Biochemist: The target is a YdhG-like domain-containing protein from Caulobacteraceae.

Target sequence: MAAEPKTRPTDASVDDFLDASPPARQADARAVRDLLSEIAGAPAVMWGPSIVGFGSYSTGGAKPMDWPLLGFSPRKTELVLYFASDFPEREALLERLGKHRSAVSCVYIKRLADIDLAVLRRLAEGSAAWTRAGHTTC

Starting minibinder: GLKDYALNYAENMLEGLSGAVMQLEIVLDESEDKEEIKEALRYIKKYVLKYYKKNKRKRKIIKKRLNETIAAVDDEKPSEIFLKLYKAIKAIQ

This is the structural model for those sequences.
């Protein structure tokens, strides 16, 4: 029997969470919240203790779970945004994003001033559209 | 915990599905416990090696790559560890 995932929607206040984040990142975190909420067409919801998520979908595969359509987490020294790993324009957009570090799904940005916000919007739009088209196994 | 996301990842990958990639990556990136990360990777290794027990070539490749990933846990960021794991699985698919 698989254990219950800890990343799930909660009633915790997103505003309280953002107010507790490092002051240097609070303005950027609020801007990302507003951008992702607009793209997802959904309000910010806390998923577990540290993920600000927008919308939801059921992951594909052998053991589906609920997951936010878009999400981010303000960390101690950077913002982490989560984008589907395999949508067609992803790598080209990352090359144009500006100063960042990336892994598979995670994209790390220290300050929004270091990146092109229009490109970040395109990344989030591409990720959300890819997932809505049924690519839920990323 | 982390072990549960690791199990889900391994099972989806072996079914030819790429599900749970983002989920494992995020949970692993949030972990502050290097021994928990190592344990999860050992679990993936055990599961994947069992799956490929009759494919000597793939089993040898993945065993080497996963051992390297586990050995790197003490010295590398969780995000780099996940990338190593991801690449190791892709190499045998």

Structural biologist: Every structure and outcome here is computed, with nothing measured in an assay.

Biochemist: The first candidate changes binder L to E at position 7, E to Q at 11, M to I at 22 and V to T at 27. M22 lies against target W67, Y82, F83, S105 and C138, while the others only graze the target. What happens?

Structural biologist: Predicted affinity decreases, and the binder cannot be placed reliably. Branched isoleucine may lack methionine's reach, but no mutation is isolated.

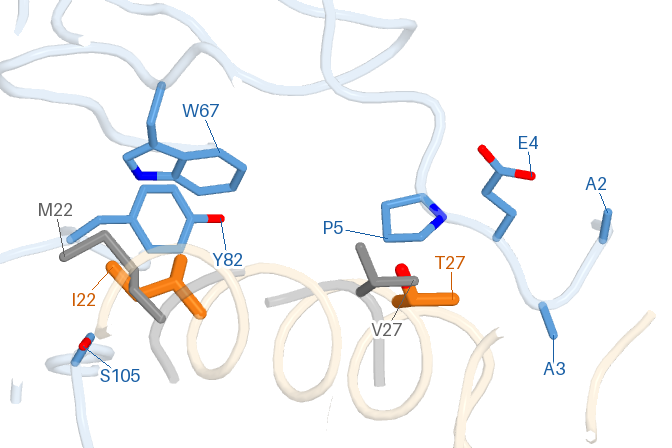
M to I at 22 and V to T at 27 near target P5, W67 and Y82, with old side chains gray, new ones orange and target residues blue. Here and below, any dashes link polar atoms that lie close in one sampled model; the discussion ignores those that don't recur across predictions.

Biochemist: What about N to S at position 12 with E to Y at 25? N12 hydrogen-bonds to target A62's backbone, and E25 to the backbone of target V104 and S105.

Structural biologist: Predicted affinity decreases sharply, with no dependable binding mode. A carboxylate suits backbone NH groups, and tyrosine probably cannot stand in, though serine may also contribute.

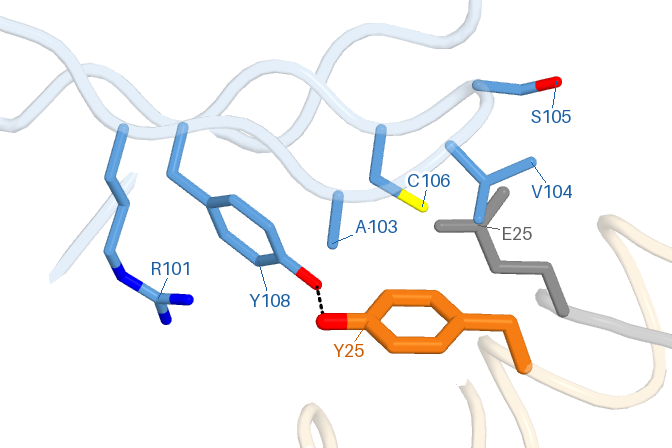
E to Y at 25 beside target V104, S105 and C106.

Biochemist: Next come L to V at position 17, G to L at 19, Q to I at 23 and S to W at 79. On the target, L17 touches G61, G19 skims G60 and T137, Q23 meets M65 and W67, and S79 hydrogen-bonds to R101.

Structural biologist: There is a large decrease in predicted affinity, and the placement is uncertain. Added bulk at 19 or 79 could crowd the interface.

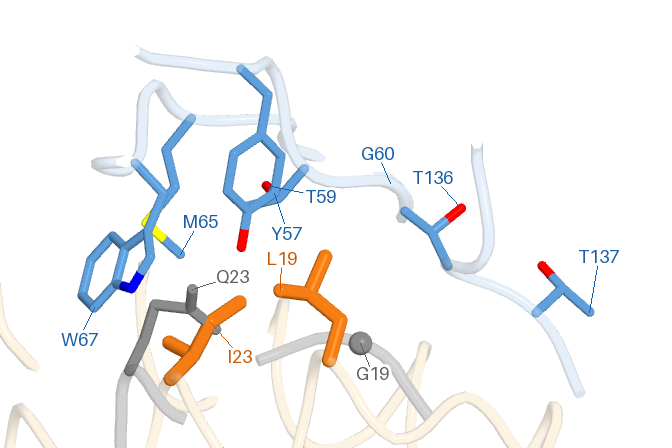
Q to I at 23 and G to L at 19 near target M65, W67 and T137.

Biochemist: And S to Y at position 18, V to L at 21, E to W at 25 and F to P at 82? S18 hydrogen-bonds to target T137's backbone, while the others all contact target V104.

Structural biologist: Again no trustworthy complex emerges, and predicted affinity decreases steeply. The carboxylate at 25 is gone, and proline may disrupt helix 5. The starting sequence remains the working design.

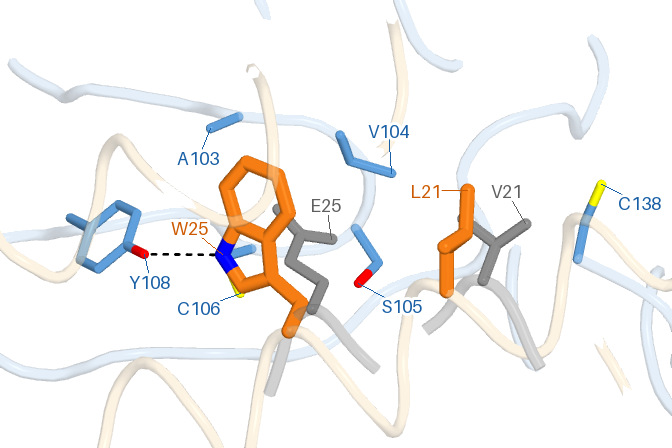
E to W at 25 and V to L at 21 beside target V104 and S105.

Biochemist: What does I to T at position 26 do? That helix 2 residue rests on target W67 and Y82.

Structural biologist: Predicted affinity increases greatly, making this the working design. Threonine keeps both aromatic contacts. In helix 1, binder D4 now reaches target M65, and N8 hydrogen-bonds to target T59 and K63's backbone. A smaller side chain may let the binder seat better.

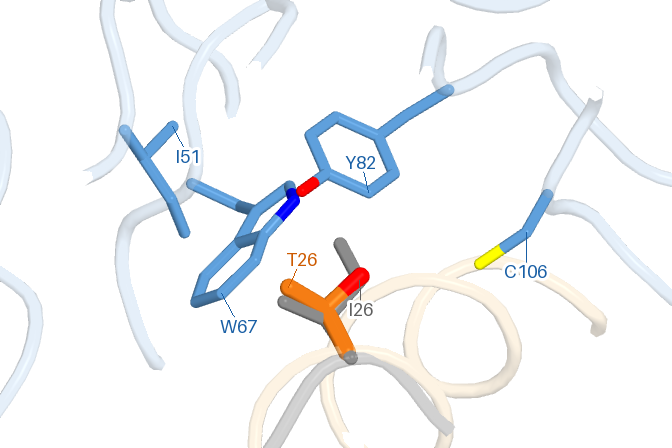
I to T at 26 facing target W67 and Y82.

Biochemist: Now take D to E at position 4, Y to M at 5, E to M at 11 and L to F at 17. D4 and Y5 touch target M65, and L17 now meets target T137 and C138. Y5 hydrogen-bonds to the target backbone at K6 and T7, and E11 at A62.

Structural biologist: Predicted affinity decreases substantially. E4 has no stable partner, M5 only brushes target M65, and M11 shifts to target K63. Losing helix 1's hydrogen bonds could explain it, as could the ring at 17.

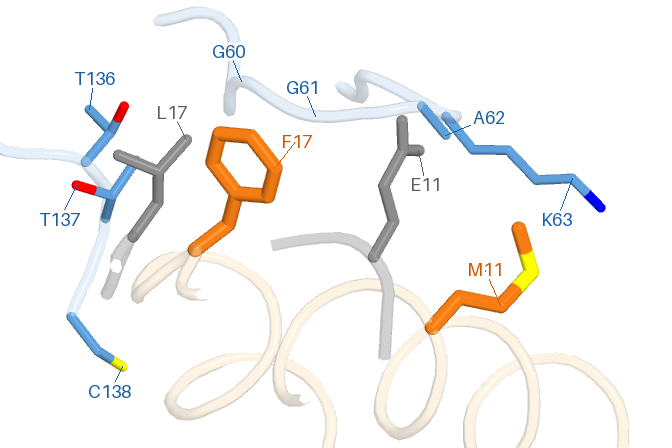
L to F at 17 and E to M at 11 near target G61, K63 and T137.

Biochemist: How about D to G at position 4 and N to F at 8? Both touch target M65, and N8 has its bonds to target T59 and K63.

Structural biologist: The decrease in predicted affinity is large, and the binder shifts. G4 loses contact. F8 still meets target M65 but lacks the amide that probably anchors this helix.

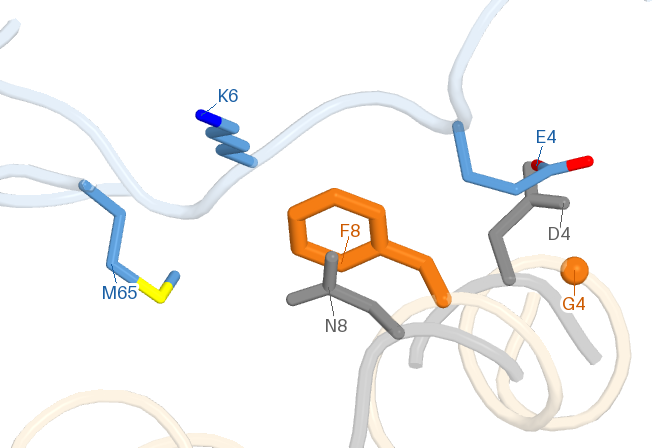
N to F at 8 and D to G at 4 near target K6 and M65, with the old binder laid onto the new pose.

Biochemist: Suppose we change M to R at position 22, which currently contacts target W67, F83 and A84.

Structural biologist: Predicted affinity decreases. Arginine hydrogen-bonds to target T131 and the backbone of H135 and C138, but leaves W67, and binder N8 loses target T59. In this setting, the new bonds apparently don't repay the losses.

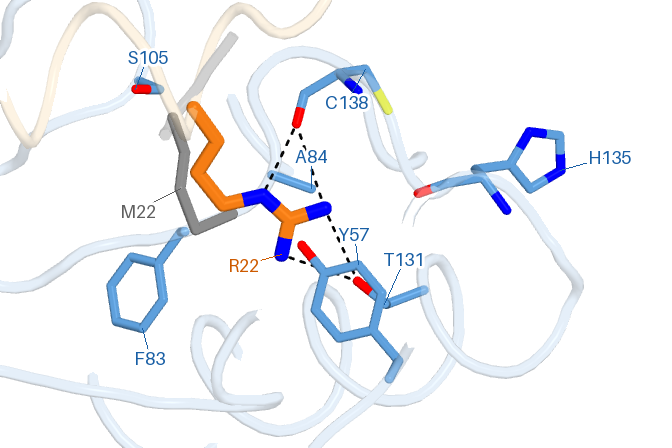
M to R at 22 among target F83, T131, H135 and C138.

Biochemist: And M to E at position 22, with Y to F at 5, the residue that hydrogen-bonds to the target's K6 and T7 backbone?

Structural biologist: Predicted affinity decreases markedly, leaving no credible docking. Phenylalanine lacks the hydroxyl, and glutamate may sit poorly among aromatic rings. Either could be responsible.

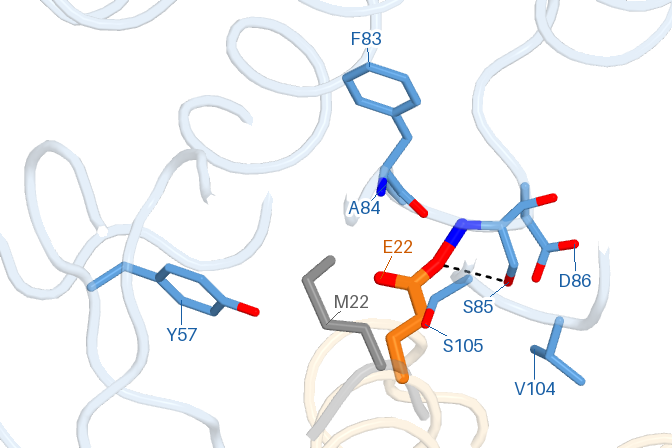
M to E at 22 near target Y57, F83 and A84.

Biochemist: What of L to V at position 2 and L to I at 83? L2 has no lasting target contact, and L83, in helix 5, grazes target V104.

Structural biologist: Predicted affinity increases, so both enter the working design. I83 settles against target A103, and binder M22 gains target Y57 and S105. V2 stays clear, making a better hydrophobic fit at 83 the likelier, though unproven, cause.

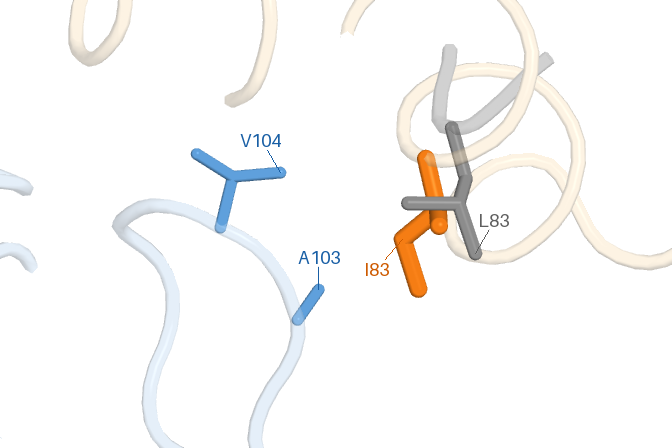
L to I at 83 beside target A103 and V104.

Biochemist: Then comes I to M at position 83, with Y to I at 86, where tyrosine leans on target V104.

Structural biologist: That brings a large decrease in predicted affinity. M83 touches target A103 and V104, but I86 loses contact, the binder moves, and its N8 bonds break. The tyrosine ring may help brace it.

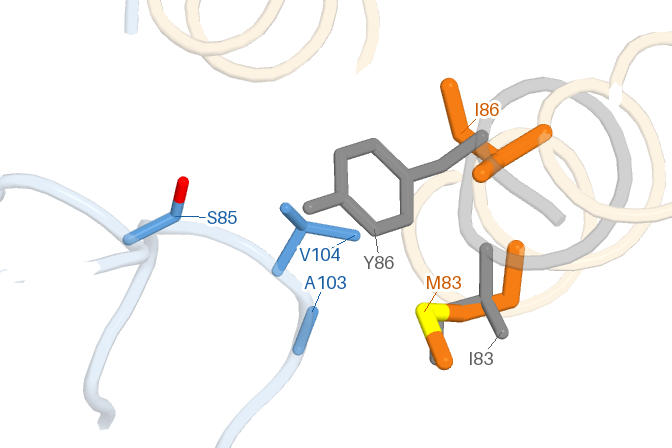
I to M at 83 and Y to I at 86 near target A103 and V104.

Biochemist: What about E to F at position 30? The glutamate hydrogen-bonds to target S50 and touches I51.

Structural biologist: Predicted affinity decreases strongly. The ring lies against target S50 and R75 without that bond, and helix 1 loses contacts. This spot seems to want a polar partner.

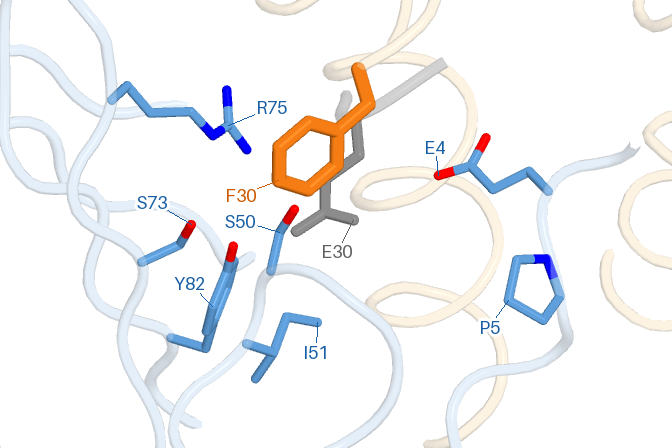
E to F at 30 near target S50, I51 and R75.

Biochemist: And E to D at position 30, with N to Y at 12, which now hydrogen-bonds to target G60's backbone?

Structural biologist: Predicted affinity again decreases heavily, and the binder repositions. D30 forms a salt bridge with target R75 rather than bonding to S50, while Y12 moves onto target K63 and M65. Aspartate may be too short, or tyrosine too bulky.

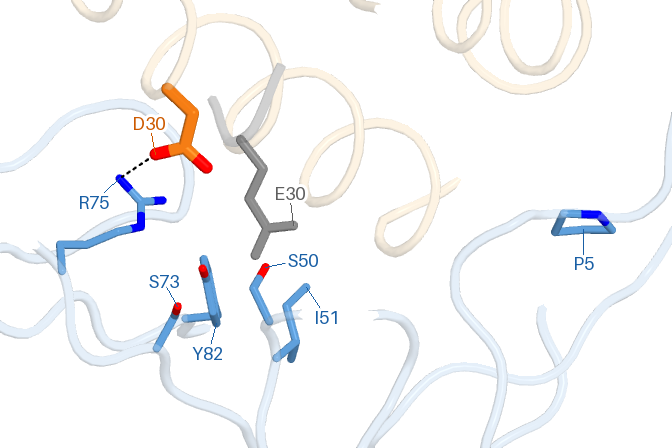
E to D at 30 near target S50 and R75.

Biochemist: M to R at position 22 returns, now with V2 and I83 present. The methionine contacts target Y57, W67, Y82, F83 and S105.

Structural biologist: This time the decrease in predicted affinity is large. Arginine hydrogen-bonds to target Y57, T131, H135 and C138 but abandons W67 and Y82. Helix 1 also loses contacts, suggesting this arginine arrangement unsettles the wider interface.

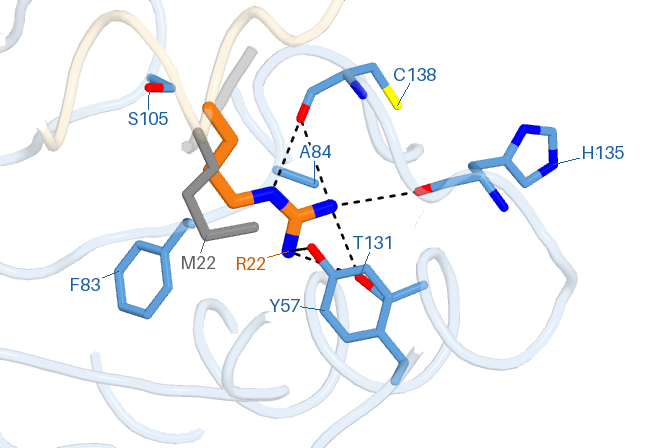
M to R at 22 among target Y57, T131, H135 and C138.

Biochemist: What does L to F at position 17 do alone? That loop leucine touches target T137 and C138.

Structural biologist: Predicted affinity decreases considerably. Phenylalanine trades those partners for target G61, and binder E11 loses its contact there. The rigid ring may displace helix 1.

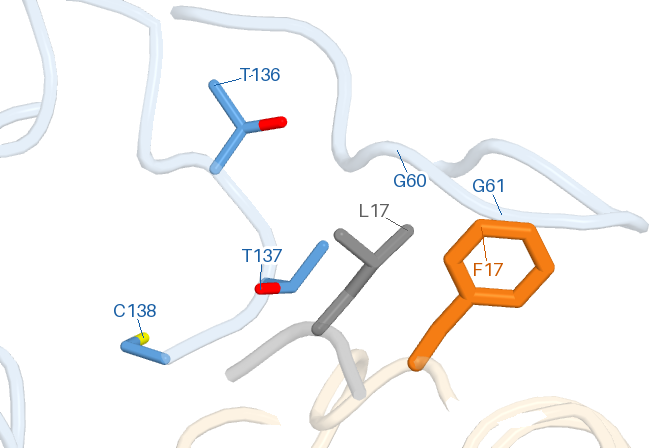
L to F at 17 near target G61, T137 and C138.

Biochemist: And D to N at position 75, a loop residue without a regular target partner?

Structural biologist: Predicted affinity is essentially unchanged, so the working design stays. Asparagine also remains off the interface, although binder N8 loses its bond to target K63.

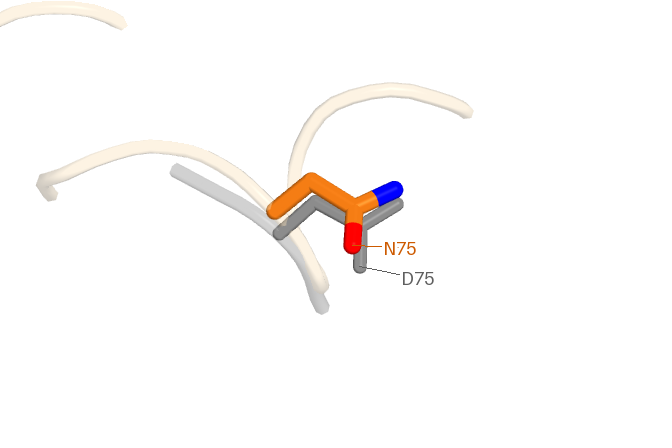
D to N at 75, with no target residue close enough to draw.

Biochemist: How about D to V at position 33, another loop residue without a regular target partner?

Structural biologist: Predicted affinity decreases dramatically, and the binding mode becomes unreliable. The contacts don't explain this.

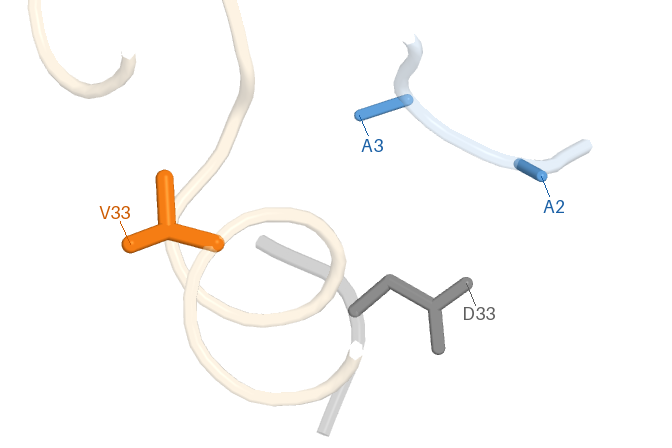
D to V at 33 near target A2 and A3, with the variant laid onto the earlier design's pose.

Biochemist: Now take L to R at position 17, M to R at 22, T to A at 26 and V to L at 27. On the target, L17 meets T137 and C138, M22 and T26 share W67 and Y82, and V27 skims T7 and W67.

Structural biologist: Predicted affinity increases, and all these mutations are kept. R17 and A26 retain the contacts you name, and L27 reaches target K6. R22 now stays against target W67 and Y82 while hydrogen-bonding to Y57, T131 and L69's backbone. Alanine may make room for this arrangement, but no candidate isolates that effect.

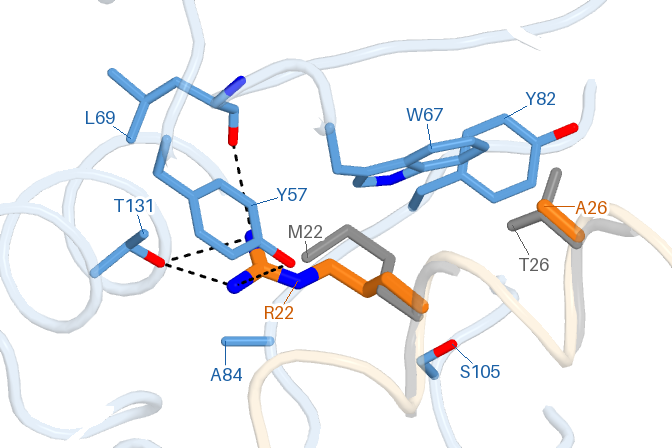
M to R at 22 and T to A at 26 among target Y57, W67, L69, Y82 and T131.

Biochemist: Which design comes out best overall?

Structural biologist: That last one, with a confidently modelled interface and predicted affinity far above the start.

Final sequence: GVKDYALNYAENMLEGRSGAVRQLEALLDESEDKEEIKEALRYIKKYVLKYYKKNKRKRKIIKKRLNETIAAVDDEKPSEIFIKLYKAIKAIQ

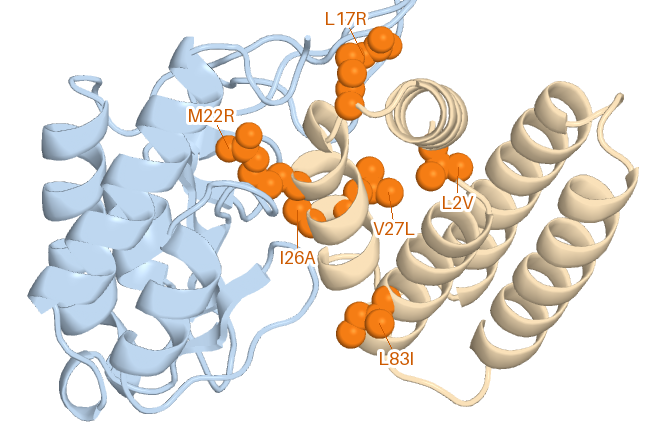
The final complex, with target pale blue, binder pale orange and side chains differing from the start as orange spheres.

Biochemist: So what does this target want from a binder?

Structural biologist: The predictions favor a small residue at binder position 26, against target W67 and Y82. Beside it, position 22 suits a long side chain that keeps those rings engaged: methionine, or arginine only with the accompanying mutations at 17, 26 and 27.

They favor hydrogen-bonding residues along helix 1: Y5 for the target's N-terminal stretch, and N8, E11 and N12 for its T59 to K63 loop. Helix 2 offers acids, with E25 at the target's V104 to C106 backbone, D29 at R75 and E30 at S50. Binder V21, F82, I83 and Y86 cover target A103 and V104, and flexible leucine or arginine at 17 meets target T137 and C138. Much of this rests on contacts and combined mutations.

The clearest things to avoid are phenylalanine at 17 or 30, valine at 33 and arginine at 22 on its own. Aromatics at 8, 12 or 25 also look unfavorable, though they appear only alongside other mutations.